# Side-chain swaps in a nanobody against quinol monooxygenase YgiN

A lone tryptophan stands out among the lysines and aliphatic side chains of a site on quinol monooxygenase YgiN from Sphingomonadales. The structures and binding outcomes described here are all computed, with no experimental affinity behind them.

Target, possibly one domain of the protein: MILVVGTVRIADGGFEKAAEAMEKNIKATRAEDGCIRYAYARDVLDPQVMHVSEAWRDMDALKAHGKSAHMAEWGKAIASIGASERDLRIYDTDEGTPI

Starting nanobody: QVQLQESGGGLVQAGGSLRLSCAASGNIFNIYDMGWYRQAPGKEREFVAAIYGDGSTDYADSVKGRFTISRDNAKNTVYLQMNSLKPEDTAVYYCASGFGSYWGQGTQVTVSS

Predicted starting complex, target first:
Amino acid sequence: MILVVGTVRIADGGFEKAAEAMEKNIKATRAEDGCIRYAYARDVLDPQVMHVSEAWRDMDALKAHGKSAHMAEWGKAIASIGASERDLRIYDTDEGTPI
Amino acid sequence: QVQLQESGGGLVQAGGSLRLSCAASGNIFNIYDMGWYRQAPGKEREFVAAIYGDGSTDYADSVKGRFTISRDNAKNTVYLQMNSLKPEDTAVYYCASGFGSYWGQGTQVTVSS
């Protein structure tokens, strides 16, 4: 299982400007074969920070996601809203143990 | 700040060659994937090529055999060698990384007949 976890900084007003594009991209991504989790969340203490949480069946599923048309469209939207300070990491792991 | 900076675009005659470069700068750690997309006037942005941390590559069918992607991990730089260029290769070429999460500003490639 591949996790993609981290944060990105979105300029003030950027979440609101991108809300429709975020929803469209998340919905399309969650419909992809091998997508286990795909979520964006706003940080409670820093309203400019967006948390990214993704889980993929394998690296091939993540590669297919990176080549998708909806990610290319999302790339245009995120570029227009002043995204910065991206810190995303991939992890090769198991499903984890429920706690 | 993390940035992807493309260079090497320009005007070239059909049948010619160009090499594009994309340098990642700023606070990027362990870039696994780097790749290229392109957008022609009046068309949607489309995938061109990618190279991954294990050295494997992907190509769009329209460029296989003509384009070669490579990377220099020490410089966080990816290259796109474009040979046998055709007028339909005319587009703005964008560097991308992070499986579509990071994007450059684009570089224009124009192939004249």

Numbering is sequential along each chain rather than by an antibody scheme. The tryptophan is target W74, on a helix. Initially, the binder's CDR2 meets target K63 and K67, CDR3 reaches L62, K63, R86 and I90, and the framework covers G66, K67, A72, G75 and K76. Every swap is in the binder, and each variant is made from and compared with the running best, at first the starting nanobody.

## F99S+S101N

In CDR3, F99 packs against target L62, K63 and I90, and the S101 backbone hydrogen-bonds to target R86. The variant is predicted to bind far more weakly. It has no reliable pose, perhaps because serine cannot replace the ring's hydrophobic surface, though the swaps are not separated.

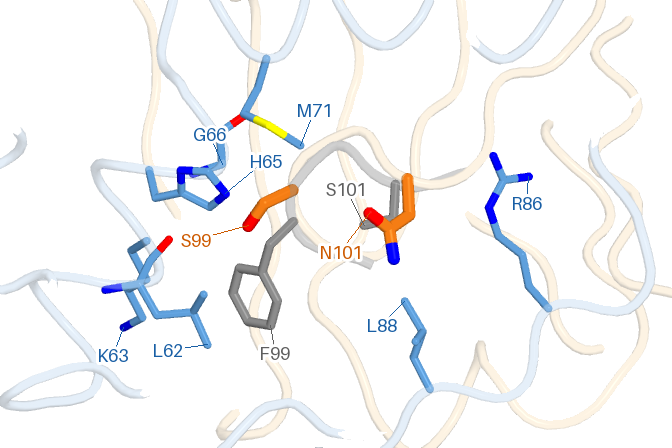
F99S+S101N overlaid on the earlier pose near target L62, K63 and R86, with old side chains gray, new ones orange and target residues blue. Only one of the repeated predictions is pictured each time, with dashes for its possible hydrogen bonds; a bond that most other predictions lack is treated as absent in the text.

## Y52R+Y102F

Y52 in CDR2 lies against target K63, and Y102 in CDR3 against target R86. The predicted effect is strongly negative. The model finds no dependable placement; an arginine beside a lysine may be repelled.

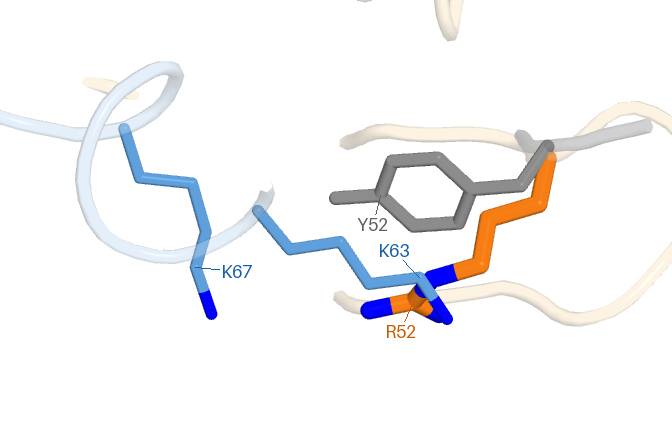
Y52R overlaid on the earlier pose, with target K63 and K67.

## Y52L

The tyrosine resting on target K63 is swapped alone. Leucine is computed to be highly unfavorable. The pose is again uncertain, suggesting that hydrophobicity alone cannot substitute for a flat, polar-tipped ring along the lysine.

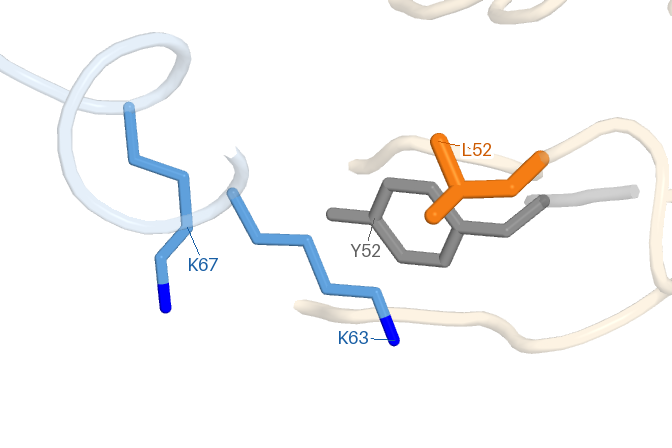
Y52L beside target K63 and K67.

## D58Y+S101H

D58 in CDR2 packs against target K67 and forms a salt bridge with it, while S101 makes its backbone bond to target R86. The pair is predicted to be harmful. The binder shifts, putting Y58 on target K76 and A79 while H101 only grazes R86, D87 and L88. Losing the charge pair may contribute.

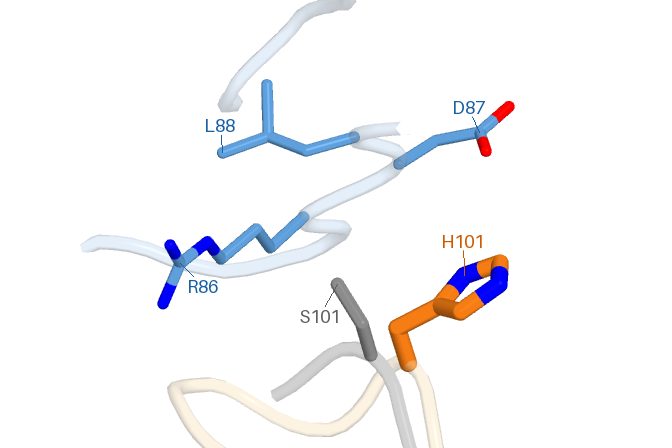
S101H near target R86, D87 and L88, with the old binder overlaid on the new pose.

## D54Q+D58Q

Two CDR2 aspartates become neutral: D54, which just brushes target K63, and D58, the partner of target K67. Predicted binding is much weaker. No convincing pose emerges, plausibly because acidic groups help orient the loop toward these lysines.

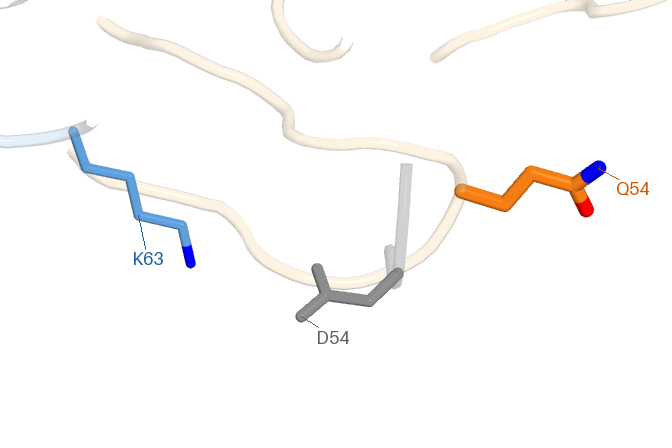
D54Q overlaid on the earlier pose, with target K63.

## Y102R

The tyrosine packed against target R86 becomes arginine. This is predicted to be harmless but no improvement, so the starting design remains the running best. R102 brings a like charge near R86, and its tolerance suggests that the ring contributes little.

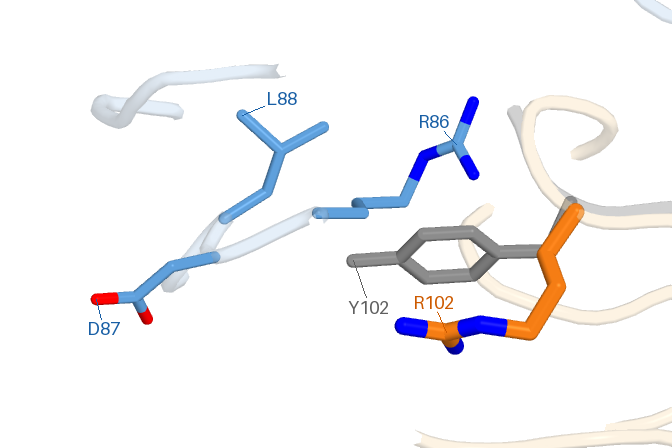
Y102R with target R86, D87 and L88.

## S56G+G100P

S56 in CDR2 hydrogen-bonds to target K63, and G100 in CDR3 makes marginal contact with target M71. The variant is predicted to bind more tightly and becomes the running best. G56 has no stable contact, while P100 packs against target G66 and M71. Proline may add nonpolar surface and stiffen the loop, but neither swap is tested alone.

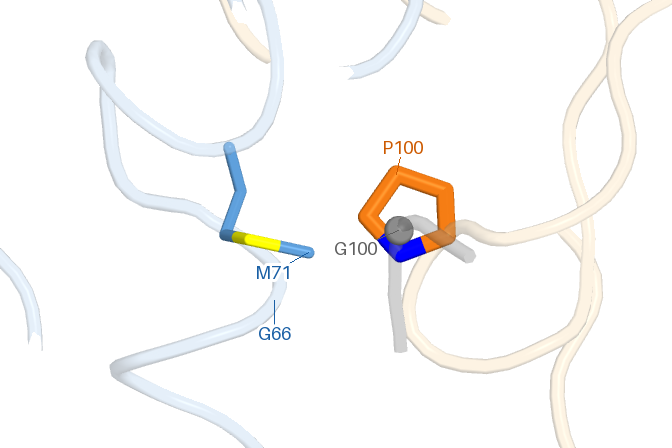
G100P with target G66 and M71.

## D58G+Y102E

These swaps replace the aspartate paired with target K67 and the tyrosine on target R86. Their predicted effect is strongly negative. The binder adopts a different pose in which neither new residue holds a contact, so the bridge to K67 is gone and E102 makes none to R86.

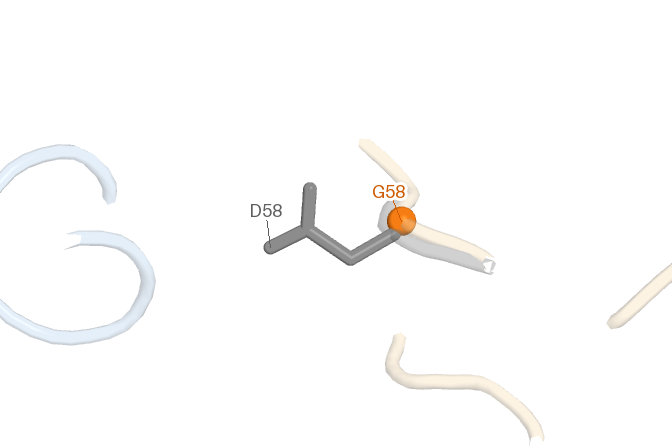
D58G with the old binder overlaid on the new pose and no target residue near enough to draw.

## S101W

S101 contributes a backbone hydrogen bond to target R86. Tryptophan is computed to be favorable and is carried forward. It keeps that bond, packs against target V8, Y40, M50, V52, W74, I78 and L88, and hydrogen-bonds to target E54. The indole appears to fill a largely hydrophobic pocket between strands and helix, with its NH suited to the glutamate. Binder Y32 also gains contact with target I90, and binder Q39 with target K76.

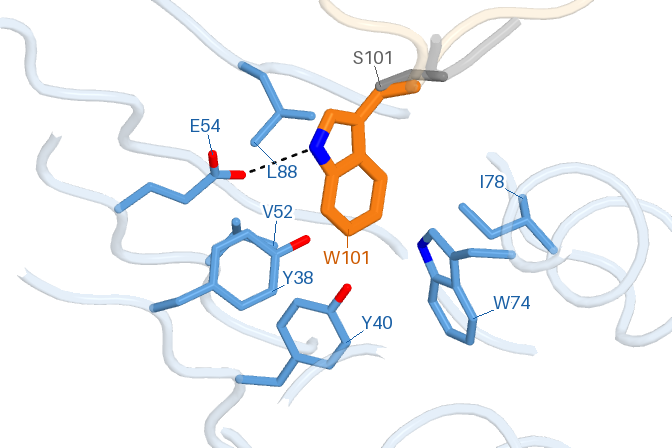
S101W among target Y38, Y40, V52, E54, W74, I78 and L88.

## Y32M+D58Q+F99Y

Y32 in CDR1 touches target M59 and I90, D58 pairs with K67, and F99 covers target M59, L62, K63 and I90. The variant is predicted to bind far more weakly. In a shifted pose, M32 meets target L62, Y99 reaches V4 and L88 and hydrogen-bonds to E54, and Q58 has no lasting partner. Binder Y37 loses its bond to the target G66 backbone, so the new contacts seem to come at the expense of established ones.

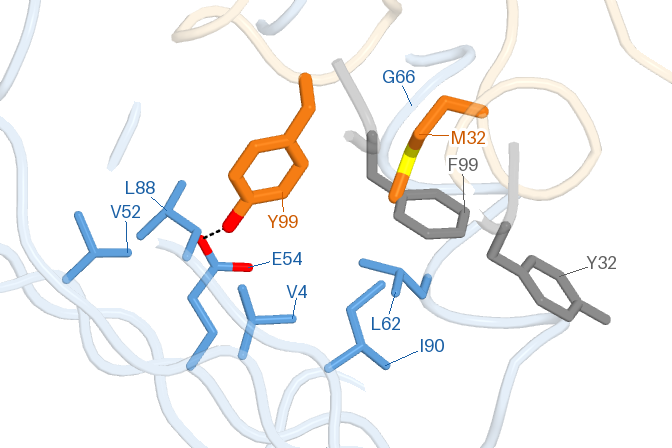
F99Y and Y32M with target V4, E54, L62, L88 and I90.

## Y52F+P100F

Y52 rests on target K63, and P100 on target G66 and M71. Two phenylalanines are predicted to be very harmful. Both keep those partners, and F100 adds target H65, but binder Y32, Q39 and F99 lose contact with target I90, K76 and M59, respectively. Either the missing hydroxyl or a bulkier, less constrained CDR3 could be responsible.

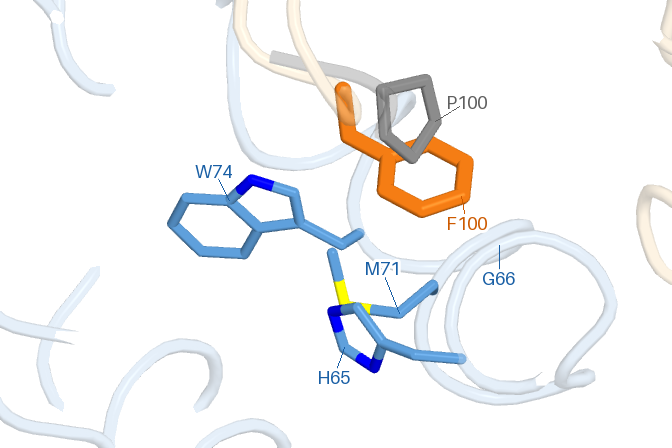
P100F with target H65, G66, M71 and W74.

## N30R+Y32W+Y102L

N30 in CDR1 has no stable contact, Y32 touches target M59 and I90, and Y102 packs against target R86 and now hydrogen-bonds to the L88 backbone. The predicted effect is positive, making this the running best. W32 keeps both partners and adds target K63, L102 retains only R86, and R30 remains unengaged. Binder F99 loses target M59. The broader ring at 32 may explain the gain, although it is not isolated.

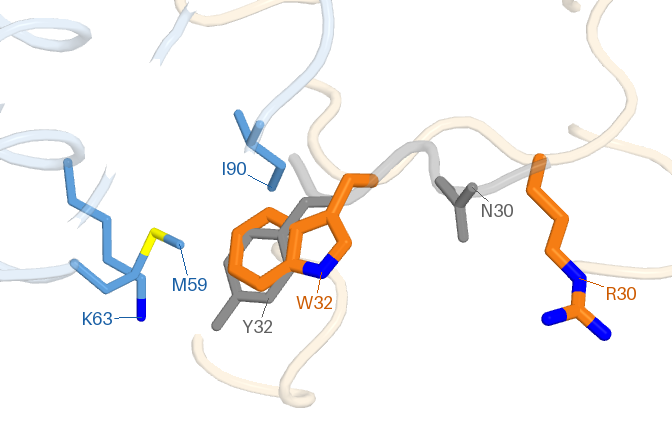
Y32W and N30R with target M59, K63 and I90.

## D58T+F99D+P100V

D58 bridges to target K67, F99 packs against L62 and K63, and P100 against G66 and M71. The combination is computed to be highly unfavorable. T58 touches K67 without a charge pair, D99 turns to target L88 and a salt bridge with R86, and V100 meets M71 and G75. Binder W101 loses its bond to target E54, suggesting that a rearranged CDR3 seats the indole less well.

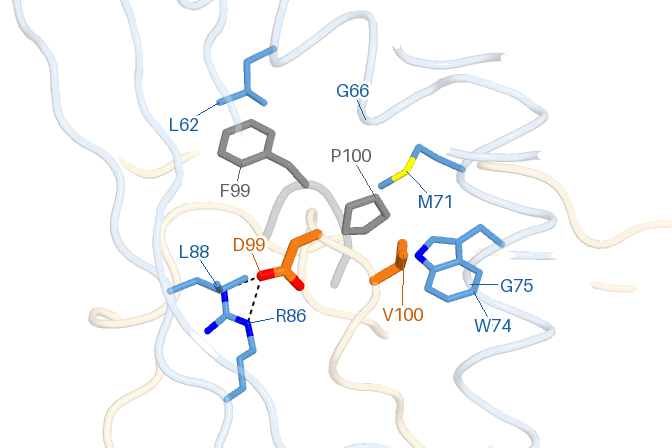
F99D and P100V with target L62, M71, G75, R86 and L88.

## D54T+D58E+L102T

In the running best, D54 and D58 form salt bridges with target K63 and K67, and L102 lies on target R86. The variant is predicted to bind more weakly. E58 preserves its bridge, but T54 loses contact and T102 scarcely reaches R86. Those losses could account for the decline, leaving the effect of glutamate unresolved.

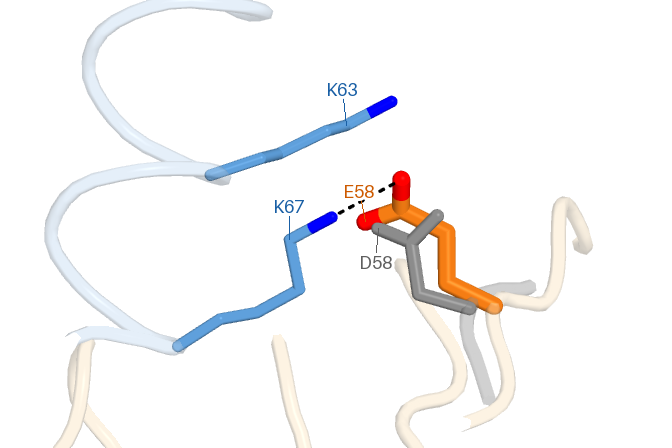
D58E with target K63 and K67.

## Y52M

Y52, still against target K63, becomes methionine. The predicted effect is strongly negative. M52 touches K63, yet binder D54 loses its bridge to that lysine, F99 loses its packing there, and W32 leaves target I90. Tyrosine may hold K63 in position for its other partners, as a flexible chain cannot.

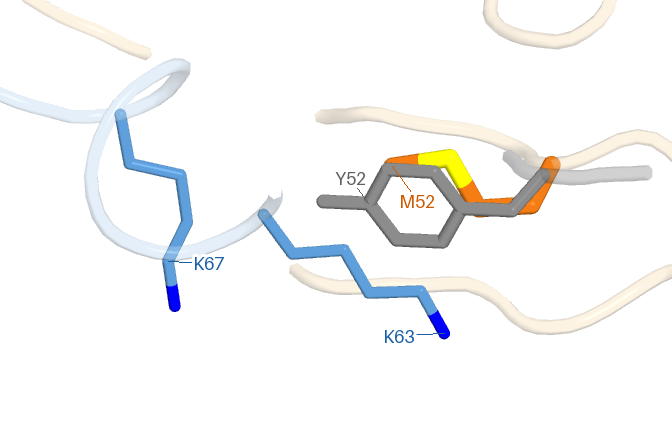
Y52M with target K63 and K67.

## Y52T+P100R+L102V

The outgoing residues contact target K63, G66 with M71, and R86, respectively. This variant is predicted to bind much more weakly. All those contacts persist and R100 adds a hydrogen bond to the G66 backbone, but binder W101 loses its bond to target E54. That loss and the missing tyrosine are both plausible causes.

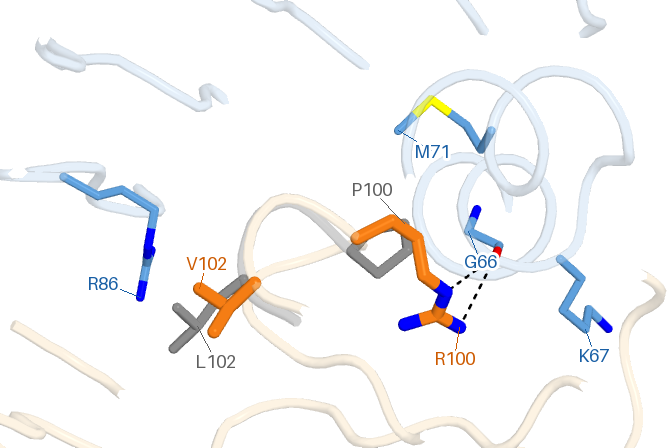
P100R and L102V with target G66, K67, M71 and R86.

## W32V+D54Q+W101L

W32 spans target M59, K63 and I90, D54 pairs with K63, and W101 occupies the pocket and bonds to target E54. The swaps are predicted to be very harmful. V32 and Q54 hold no contacts, and L101 reaches only target L88. Leucine seems too small for the pocket and offers no hydrogen-bond donor, though the other losses may also matter.

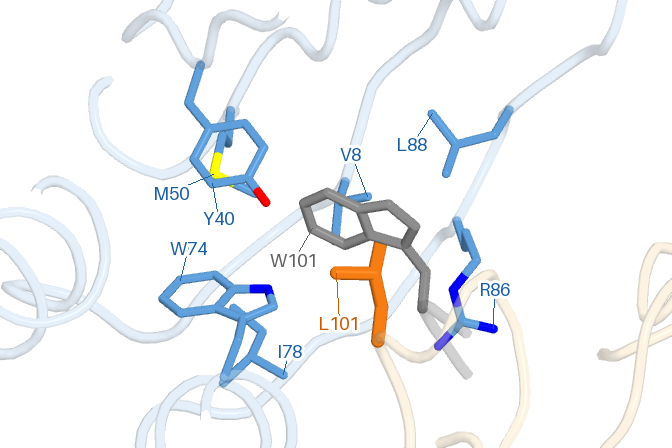
W101L with target V8, Y40, M50, W74, I78 and L88.

## D58Y

The aspartate paired with target K67 is now replaced alone. Tyrosine is computed to be highly unfavorable. The complex has no reliable pose even with binder W101 present, supporting the inference that this charge pair anchors CDR2.

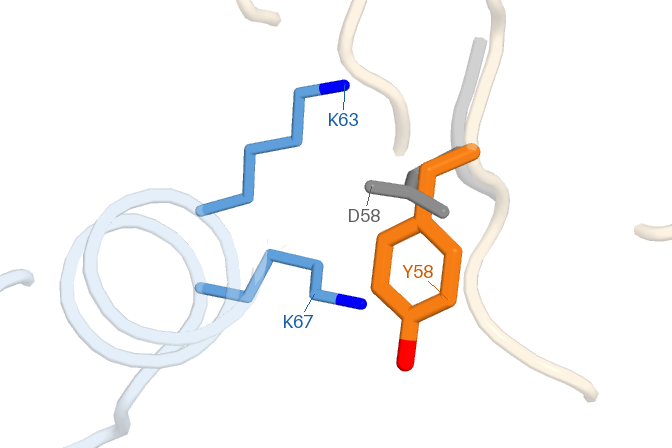
D58Y overlaid on the earlier pose, with target K63 and K67.

## W32Y+D58Y+W101S

W32, on target M59, K63 and I90, and W101, in the pocket, revert to their starting identities, while tyrosine replaces the partner of target K67. Predicted binding is far weaker. No dependable pose is found, but D58Y alone does the same, so the cost of the reversions cannot be judged.

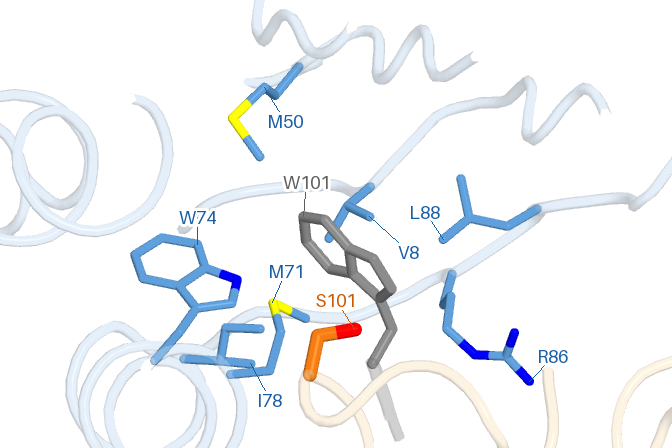
W101S overlaid on the earlier pose, with target V8, M50, W74, I78 and L88.

## What the predictions favor

The overall best carries N30R+Y32W+S56G+G100P+S101W+Y102L. It is predicted to bind far more tightly than the start, with a confidently modelled interface.

Final nanobody: QVQLQESGGGLVQAGGSLRLSCAASGNIFRIWDMGWYRQAPGKEREFVAAIYGDGGTDYADSVKGRFTISRDNAKNTVYLQMNSLKPEDTAVYYCASGFPWLWGQGTQVTVSS

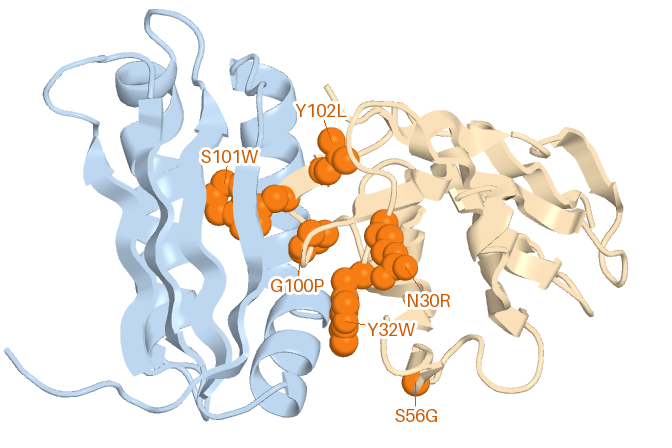
The final complex, with the target pale blue, the binder pale orange and side chains differing from the start as orange spheres.

The predictions favor tryptophan at binder position 101, filling the pocket beside target W74 and hydrogen-bonding to target E54; it is the only gain traced to a single swap. They also favor tyrosine at 52 against target K63 and aspartate at 58 against target K67, with D54 providing a second salt bridge, to K63.

With less direct evidence, they favor a broad aromatic at 32 over target M59 and I90, phenylalanine at 99 on L62 and K63, and proline at 100 against G66 and M71. Position 102 appears more permissive. The binder's unswapped framework, including Y37, R45, F47 and W103, covers the helical surface from target G66 to K76.

The changes to avoid are replacing Y52, removing the negative charge at 58, shrinking W101, and altering CDR3 in ways that trade the bond to target E54 for new contacts elsewhere.